Shaping a nanobody against a HicA family toxin

Our target is a bacterial HicA family toxin from a type II toxin-antitoxin system. The sequence we use, which may be just one domain, is: MSGLGPLKYNEFLRRLAKHGVEERAKGGKGSERILIRPEHPGSNKGPQYPIKHHGSGTTLGVGTIRAALRRFGINPNDL

The binder is a nanobody, and it starts as: QVQLVESGGGLVQAGDSLRLSCAASGRTDGIVWMGWFRQAPGKERERVASILLARGRTDYADSVKGRFTISRDNAKRTLYLQMNTLKPEDTAVYYCAAYITVSLVYWGQGTQVTVSS

Folding the sequences together gives this model.
């Protein structure tokens, strides 16, 4: 947990991609997304975390980042 | 911008082993997943194995679990598929794939594997 600070949404996605996490659209709402860690590329199976953003440069708070990492079983030191 | 070149295919007998290689070149720093696919005549291309490069997490099709092993050598930018206890049903063209995203995928030319009974 130490060393974890706010990140811009796009930077968080870039770091998550190394762990196999993908962004998917959620319904018809433009600000809502689903993050998923699929079993293999393109799979719909695996842990999911709903997330809101208001643009690629939106800063995510540490609480949201920690919750997403916990859902995916990702150690913050490995992000 | 990524080139993939497979090698190591050939004609072998049932029960033999074979090791496929896939050399990656070009702008490879954005690759997230690599994998092996195969396509037998008259069949659709199917996933054989995949590996998440950053963490080494692997996944296998049920038909090859316990017999095939995917691995990589980061220093050489090479993906491997060790195929043990080969069966005639494994006969196919094997393709290497590299994923930048799920929708941006680079493919190799394929290498033929033929397993005779």
């Amino acid at each position: 947990m130490s060393g974890l600070g706010p990140l811009k949404y796009n930077e968080f996605l870039r770091r998550l991609a190394k762990h196999g996490v993908e962004e998917r659209a959620k319904g018809g709402k433009g600000s809502e997304r689903i993050l998923i860690r699929p079993e293999h590329p393109g799979s719909n199976k695996g842990p999911q975390y709903p997330i809101k953003h208001h643009g690629s440069g939106t800063t995510l708070g540490v609480g949201t980042i920690r919750a997403a990492l916990r859902r995916f079983g990702i150690n913050p030191n490995d992000l | 911008q990524v080139q993939l070149v497979e090698s190591g295919g050939g004609l072998v007998q049932a029960g033999d082993s074979l090791r496929l290689s896939c050399a990656a070149s070009g702008r490879t720093d954005g690759i997230v997943w690599m994998g092996w696919f195969r396509q037998a005549p008259g069949k659709e291309r199917e996933r054989v194995a995949s590996i998440l490069l950053a963490r080494g997490r692997t996944d296998y099709a049920d038909s090859v679990k316990g017999r095939f092993t995917i691995s990589r050598d980061n220093a050489k930018r090479t993906l491997y598929l060790q195929m043990n206890t080969l069966k005639p049903e494994d006969t196919a063209v094997y393709y290497c794939a590299a994923y930048i995203t799920v929708s941006l995928v680079y493919w190799g030319q394929g290498t033929q594997v033929t397993v005779s009974s």

Both chains are numbered sequentially, with no antibody numbering scheme. The site on the toxin takes in A17, K18 and H19 in a helix, G20 in a loop, E22 in a strand, and a second loop running from R37 to G42. Every structure and binding effect here is a computed prediction, and none is an experimental finding. Mutations are always in the nanobody, and each design is compared with the working design, the best we have so far.

We begin with D29→S in CDR1 and Y99→Q in CDR3. D29 only grazes the toxin's K18, while Y99 rests against its P41. Is the pair harmful or helpful? Very harmful, by the prediction. The nanobody no longer settles into a reliable pose. Losing a ring that lies against proline could be responsible, but we cannot separate the two mutations, and we keep neither.

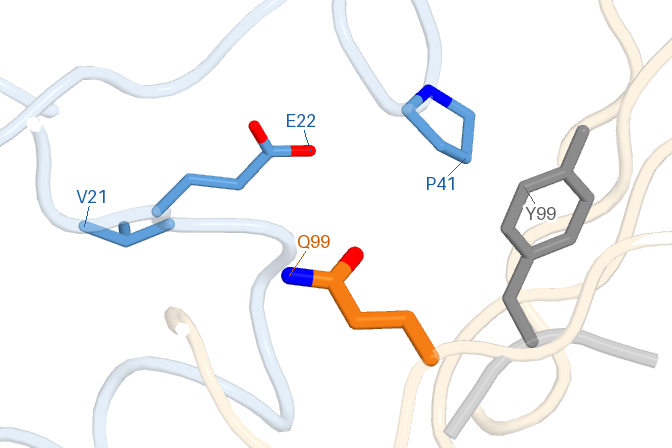
Y99→Q near the toxin's V21, E22 and P41, with the old side chain in gray, the new one in orange and the target's residues in blue. Throughout, dashed lines are the polar contacts of just the one model drawn; only those that persist from model to model count as bonds in the text.

Now take A54→I in CDR2 with Y99→A. The alanine at 54 touches the toxin's K18, and Y99 lies on P41. Should we expect a gain in binding? No, a large loss is predicted, again with no dependable pose. A methyl group at 99 would cover little of the proline, though this design alone cannot tell us which mutation is at fault. Both are dropped.

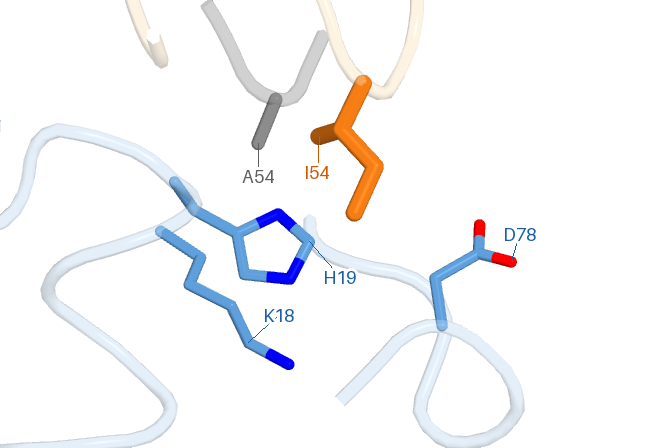
A54→I with the toxin's K18, H19 and D78.

W33, in CDR1, lies across the toxin's G20, H40 and P41. How does W33→F fare against the working design? Far worse in the model, which finds no convincing placement. Phenylalanine is still aromatic, so the likely lesson is that it takes the larger indole to span these two toxin loops. W33 stays.

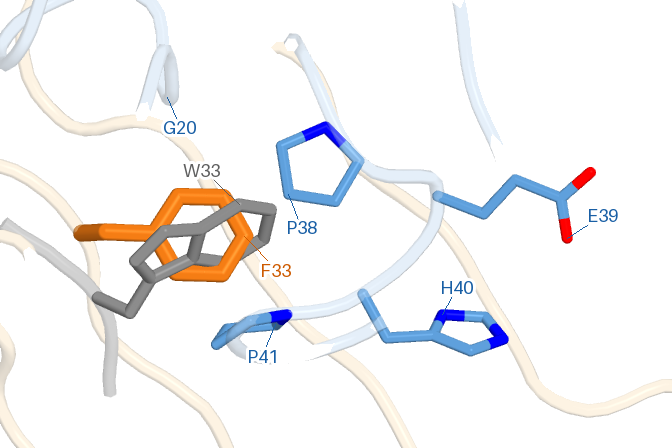
W33→F with the toxin's G20 and P38 to P41.

D59, in CDR2, makes only glancing contact with the toxin's E39 and H40. True or false: D59→W costs the nanobody some binding? False; it is predicted to gain a great deal. W59 lies against both residues and hydrogen bonds to E39, and the nanobody's framework residue R47 gains a hydrogen bond to the toxin's P41 backbone. The benefit probably comes from replacing an acid that faces another acid with a broad ring that can donate a hydrogen bond. This becomes the working design.

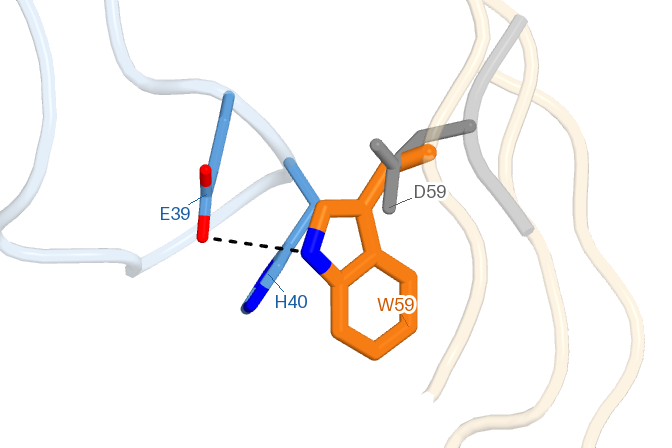
D59→W beside the toxin's E39 and H40.

The nanobody's S50 just brushes the toxin's H40 and P41. How is binding affected by S50→T? Hardly at all, according to the prediction. Threonine sits more snugly against P41, but an extra methyl group seems to add little. We keep serine.

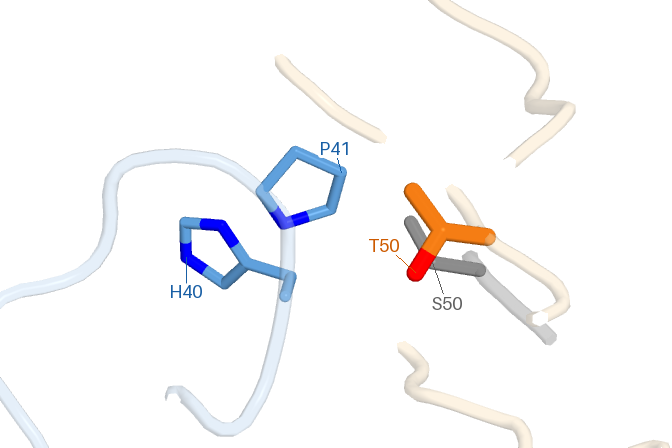
S50→T beside the toxin's H40 and P41.

Next come Y99→M and V102→H, both in CDR3, where tyrosine meets the toxin's P41 and valine its E22. Do they harm or help? They harm predicted binding badly, and no trustworthy pose emerges. A flexible chain in place of a ring, or a bulkier polar group in place of valine, might each upset the fit. Neither is carried forward.

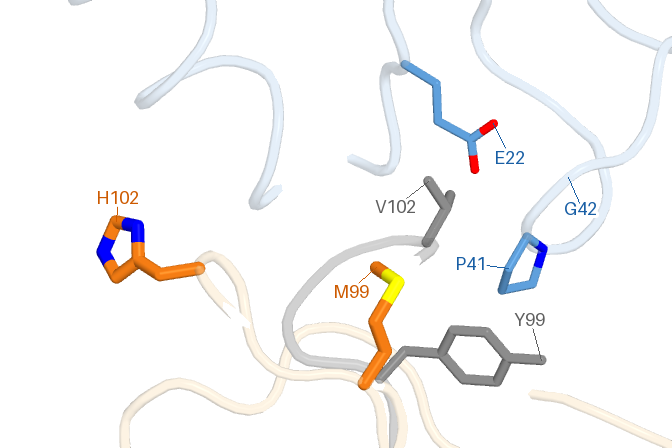
Y99→M and V102→H, laid onto the earlier design's pose, with the toxin's E22, P41 and G42.

Consider A54→I together with R57→K, both in CDR2. A54 now has only slight contact with the toxin's K18. R57 hydrogen bonds to the backbone of P38, but also presses against the toxin's R37, another positive charge. Does this design gain binding? Yes, it is predicted to. I54 reaches the toxin's H19, K57 makes no lasting contact, and the nanobody's R55 picks up a hydrogen bond to the toxin's G73 backbone. Better hydrophobic contact or relief from repulsion could explain it. Both mutations join the working design, and isoleucine's presence here points suspicion for the earlier loss toward Y99→A.

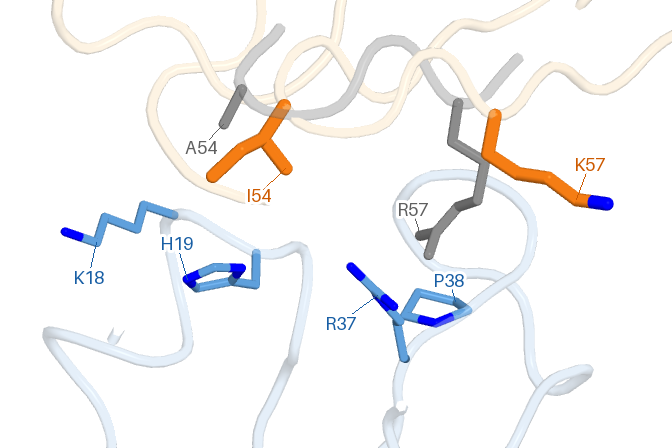
A54→I and R57→K with the toxin's K18, H19, R37 and P38.

Suppose we undo just one of those with K57→R, replacing a lysine that holds on to nothing in the toxin. How does that compare? About equally, in the model. Arginine recovers both the P38 backbone bond and the unfavorable closeness to R37. The nanobody's R55 moves away from the toxin's R37, trading its G73 bond for a salt bridge with D78. Since either residue serves at 57, the previous gain most likely belongs to I54. We stay with K57.

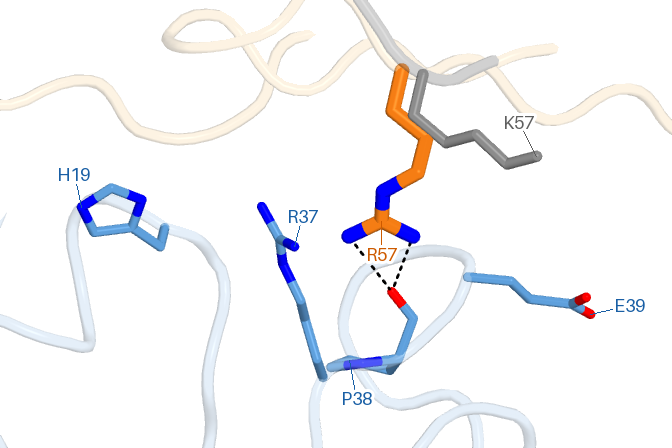
K57→R with the toxin's H19, R37, P38 and E39.

We return to S50→T in this newer background, where serine still only skims the toxin's H40 and P41. True or false: it costs binding? False; predicted binding is retained, without improving. Threonine now touches both residues, so a closer contact need not mean a better design. S50 remains.

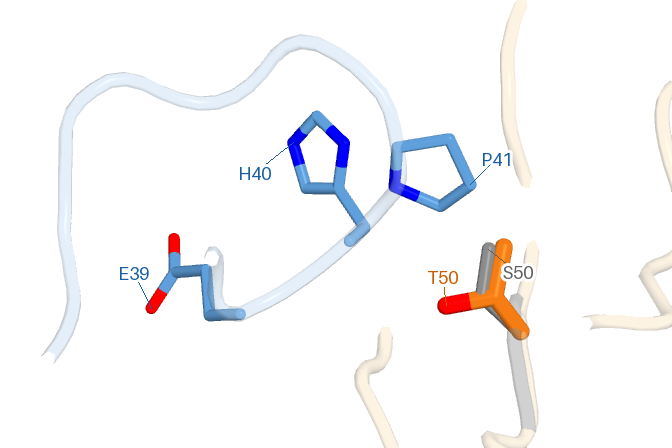
S50→T with the toxin's E39, H40 and P41.

R55, in CDR2, hydrogen bonds to the toxin's G73 backbone while sitting near its positively charged R37. What does R55→D do to binding? It improves it, by the prediction. D55 forms a salt bridge with R37, and turning repulsion into attraction seems to outweigh the lost backbone bond. D55 enters the working design.

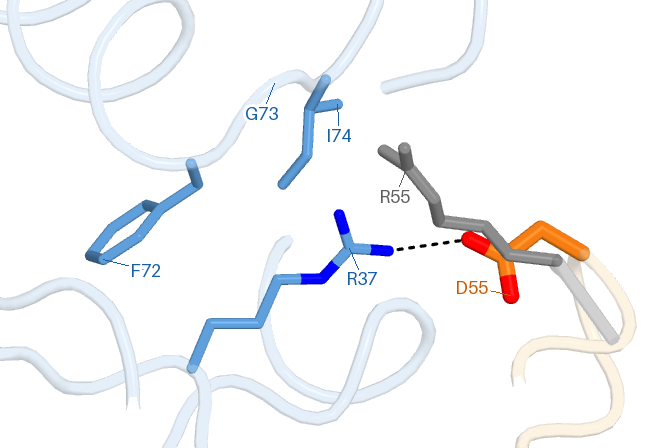
R55→D with the toxin's R37, F72, G73 and I74.

Now pair W33→E with L52→I. W33 covers the toxin's G20, E39, H40 and P41, and L52, in CDR2, leans on its H19. Harmful or helpful? Severely harmful, apparently: the prediction yields no credible pose. Glutamate removes the ring and would put negative charge near the toxin's E39. Given how phenylalanine fared, position 33 is the likelier cause, although L52→I may contribute. We discard both.

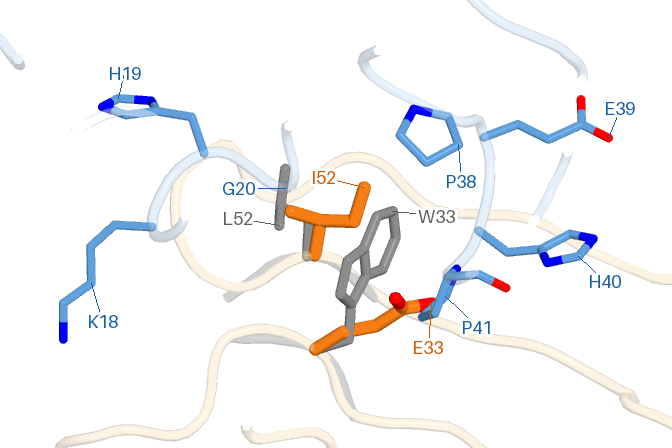
W33→E and L52→I, laid onto the earlier design's pose, with the toxin's K18 to G20 and P38 to P41.

W59 lies against the toxin's E39 and H40 and hydrogen bonds to E39. Should the reversal, W59→D, count as a gain? No, it loses predicted binding. Aspartate still touches E39, but acid now faces acid, and the bond from the nanobody's R47 to the P41 backbone disappears. So tryptophan appears to help both directly and through a neighbor, and it stays.

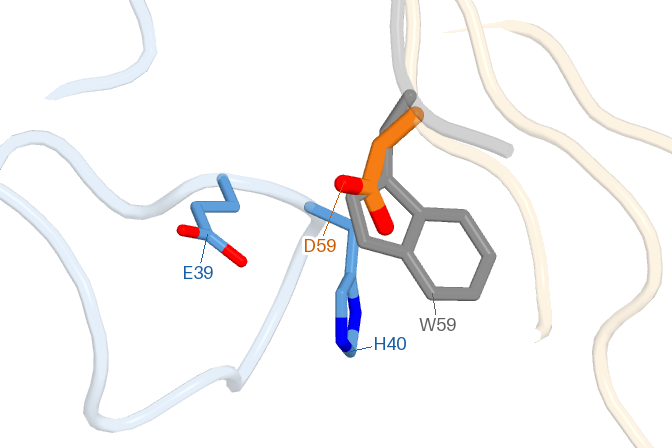
W59→D beside the toxin's E39 and H40.

Y99 still rests on the toxin's P41. How does Y99→F fare, with only the hydroxyl removed? About the same, the model says. Phenylalanine keeps the contact with proline, which suggests the hydroxyl contributes little. The working design keeps tyrosine.

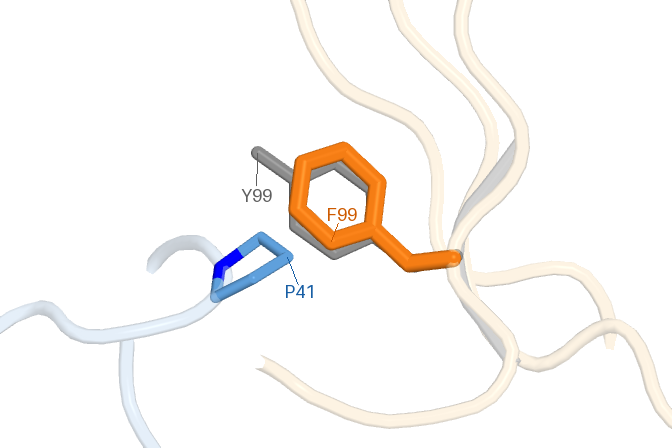
Y99→F against the toxin's P41.

Try W33→L, at the residue that spans the toxin's G20 and E39 to P41. True or false: binding is lost? True, and the predicted loss is large. Leucine reaches only P41, and the nanobody's W59 loses its hydrogen bond to E39. Being hydrophobic is evidently not enough; the indole seems to fill the space and support the contacts next to it. We retain W33.

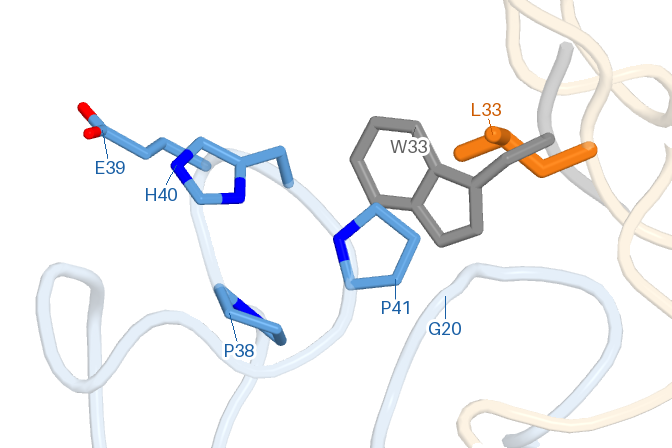
W33→L with the toxin's G20 and P38 to P41.

Next, G30→S comes with L52→F. G30, in CDR1, has no regular contact with the toxin, while L52 meets H19. How does binding respond? It falls sharply in the prediction. S30 also stays clear of the toxin, and F52 touches both H19 and G20. But the nanobody's V32 loses the toxin's A17, W33 loses G20, and I54 loses K18. The ring may be wedging the surfaces apart, though replacing glycine could also alter CDR1. Neither mutation is kept.

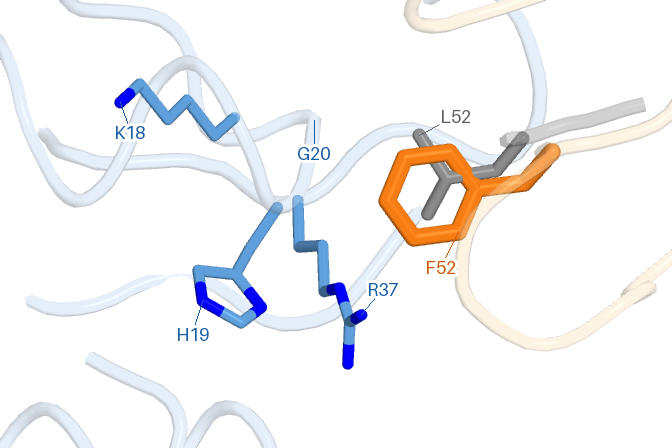
L52→F with the toxin's K18, H19, G20 and R37.

What about L52→I with D55→S, changing the leucine on the toxin's H19 and the aspartate paired with its R37? Does that harm or help? It harms predicted binding. I52 touches H19 and R37, but S55 holds nothing. The nanobody's K57 now lies against the like-charged R37, and V102 leaves the toxin's E22. The missing salt bridge is a plausible cause, though isoleucine's share is unknown. The working design is unchanged.

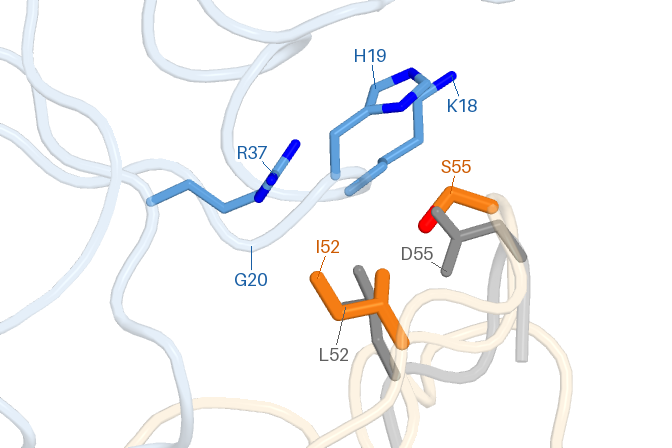
L52→I and D55→S with the toxin's K18, H19, G20 and R37.

Here is L52→W on its own, again at the contact with the toxin's H19. Does it gain binding? No, it is predicted to lose heavily, and no reliable pose is found. Together with the phenylalanine design, this suggests there is too little room for an aromatic ring here. Leucine stays.

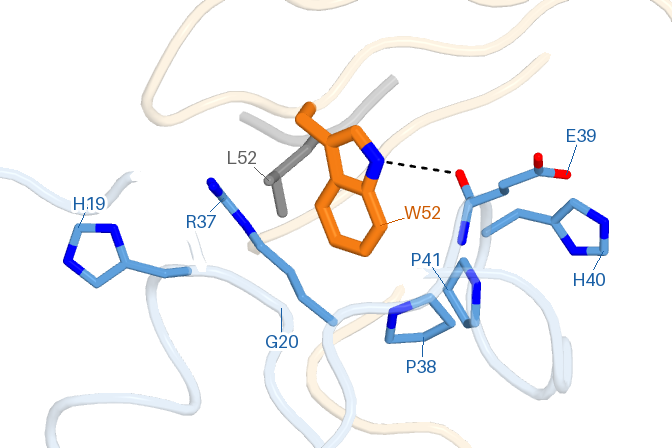
L52→W with the toxin's H19, G20 and R37 to P41.

Take G30→L with Y99→N. G30 makes no consistent contact, and Y99 sits on the toxin's P41. How does this design fare? About equally, in the prediction. L30 does not engage the toxin, and N99 still touches P41. So a ring at 99 is not essential, at least alongside L30 in this background. The contacts do not explain why asparagine passes when the designs with glutamine, alanine or methionine fare so poorly. We adopt neither mutation.

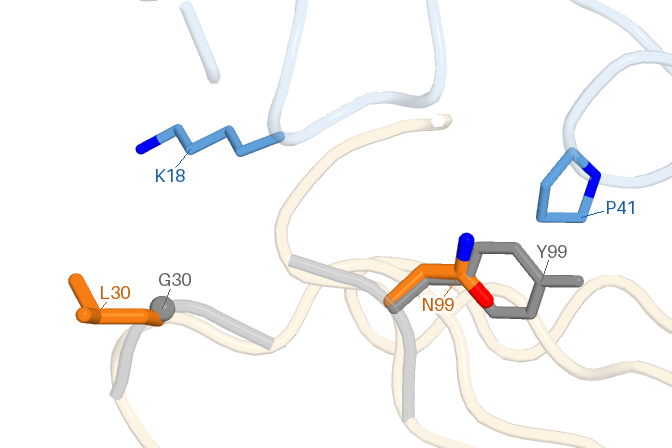
G30→L and Y99→N with the toxin's K18 and P41.

The best design overall carries A54→I, R55→D, R57→K and D59→W. It is predicted to bind far better than the starting nanobody, with a confidently modelled interface. Its sequence is: QVQLVESGGGLVQAGDSLRLSCAASGRTDGIVWMGWFRQAPGKERERVASILLIDGKTWYADSVKGRFTISRDNAKRTLYLQMNTLKPEDTAVYYCAAYITVSLVYWGQGTQVTVSS

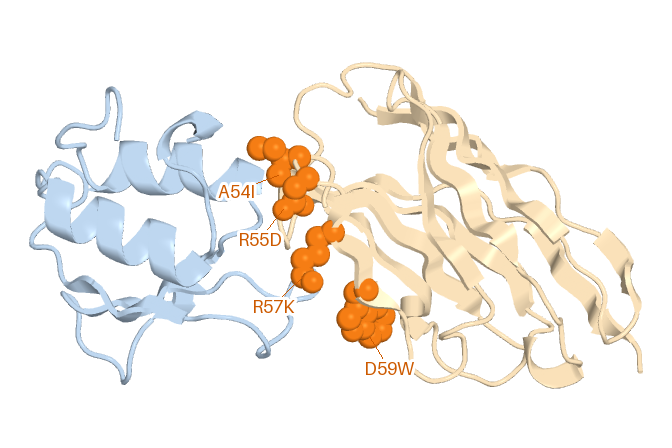
The final complex, with the toxin in pale blue, the nanobody in pale orange and the side chains that differ from the start as orange spheres.

What, then, does this toxin want from a binder? The predictions favor two tryptophans on its E39 to P41 stretch: W33, which also reaches G20, and W59, which hydrogen bonds to E39, with the nanobody's R47 bonding to H40 and the P41 backbone. Along the toxin's helix they favor aliphatic side chains, with L52 on H19 and I54 on K18 and H19; V32 also meets A17 and K18, though it is never varied. Opposite the toxin's R37 they favor an acid at 55. In CDR3, tyrosine or phenylalanine at 99 is the best-supported partner for P41, asparagine is tolerated in one pairing, and V102 touches E22 and P41. Serine or threonine serves at 50, and lysine or arginine at 57.

The predictions argue against shrinking W33, putting an aromatic ring at 52, facing the toxin's E39 with an acid at 59, or facing its R37 with arginine at 55.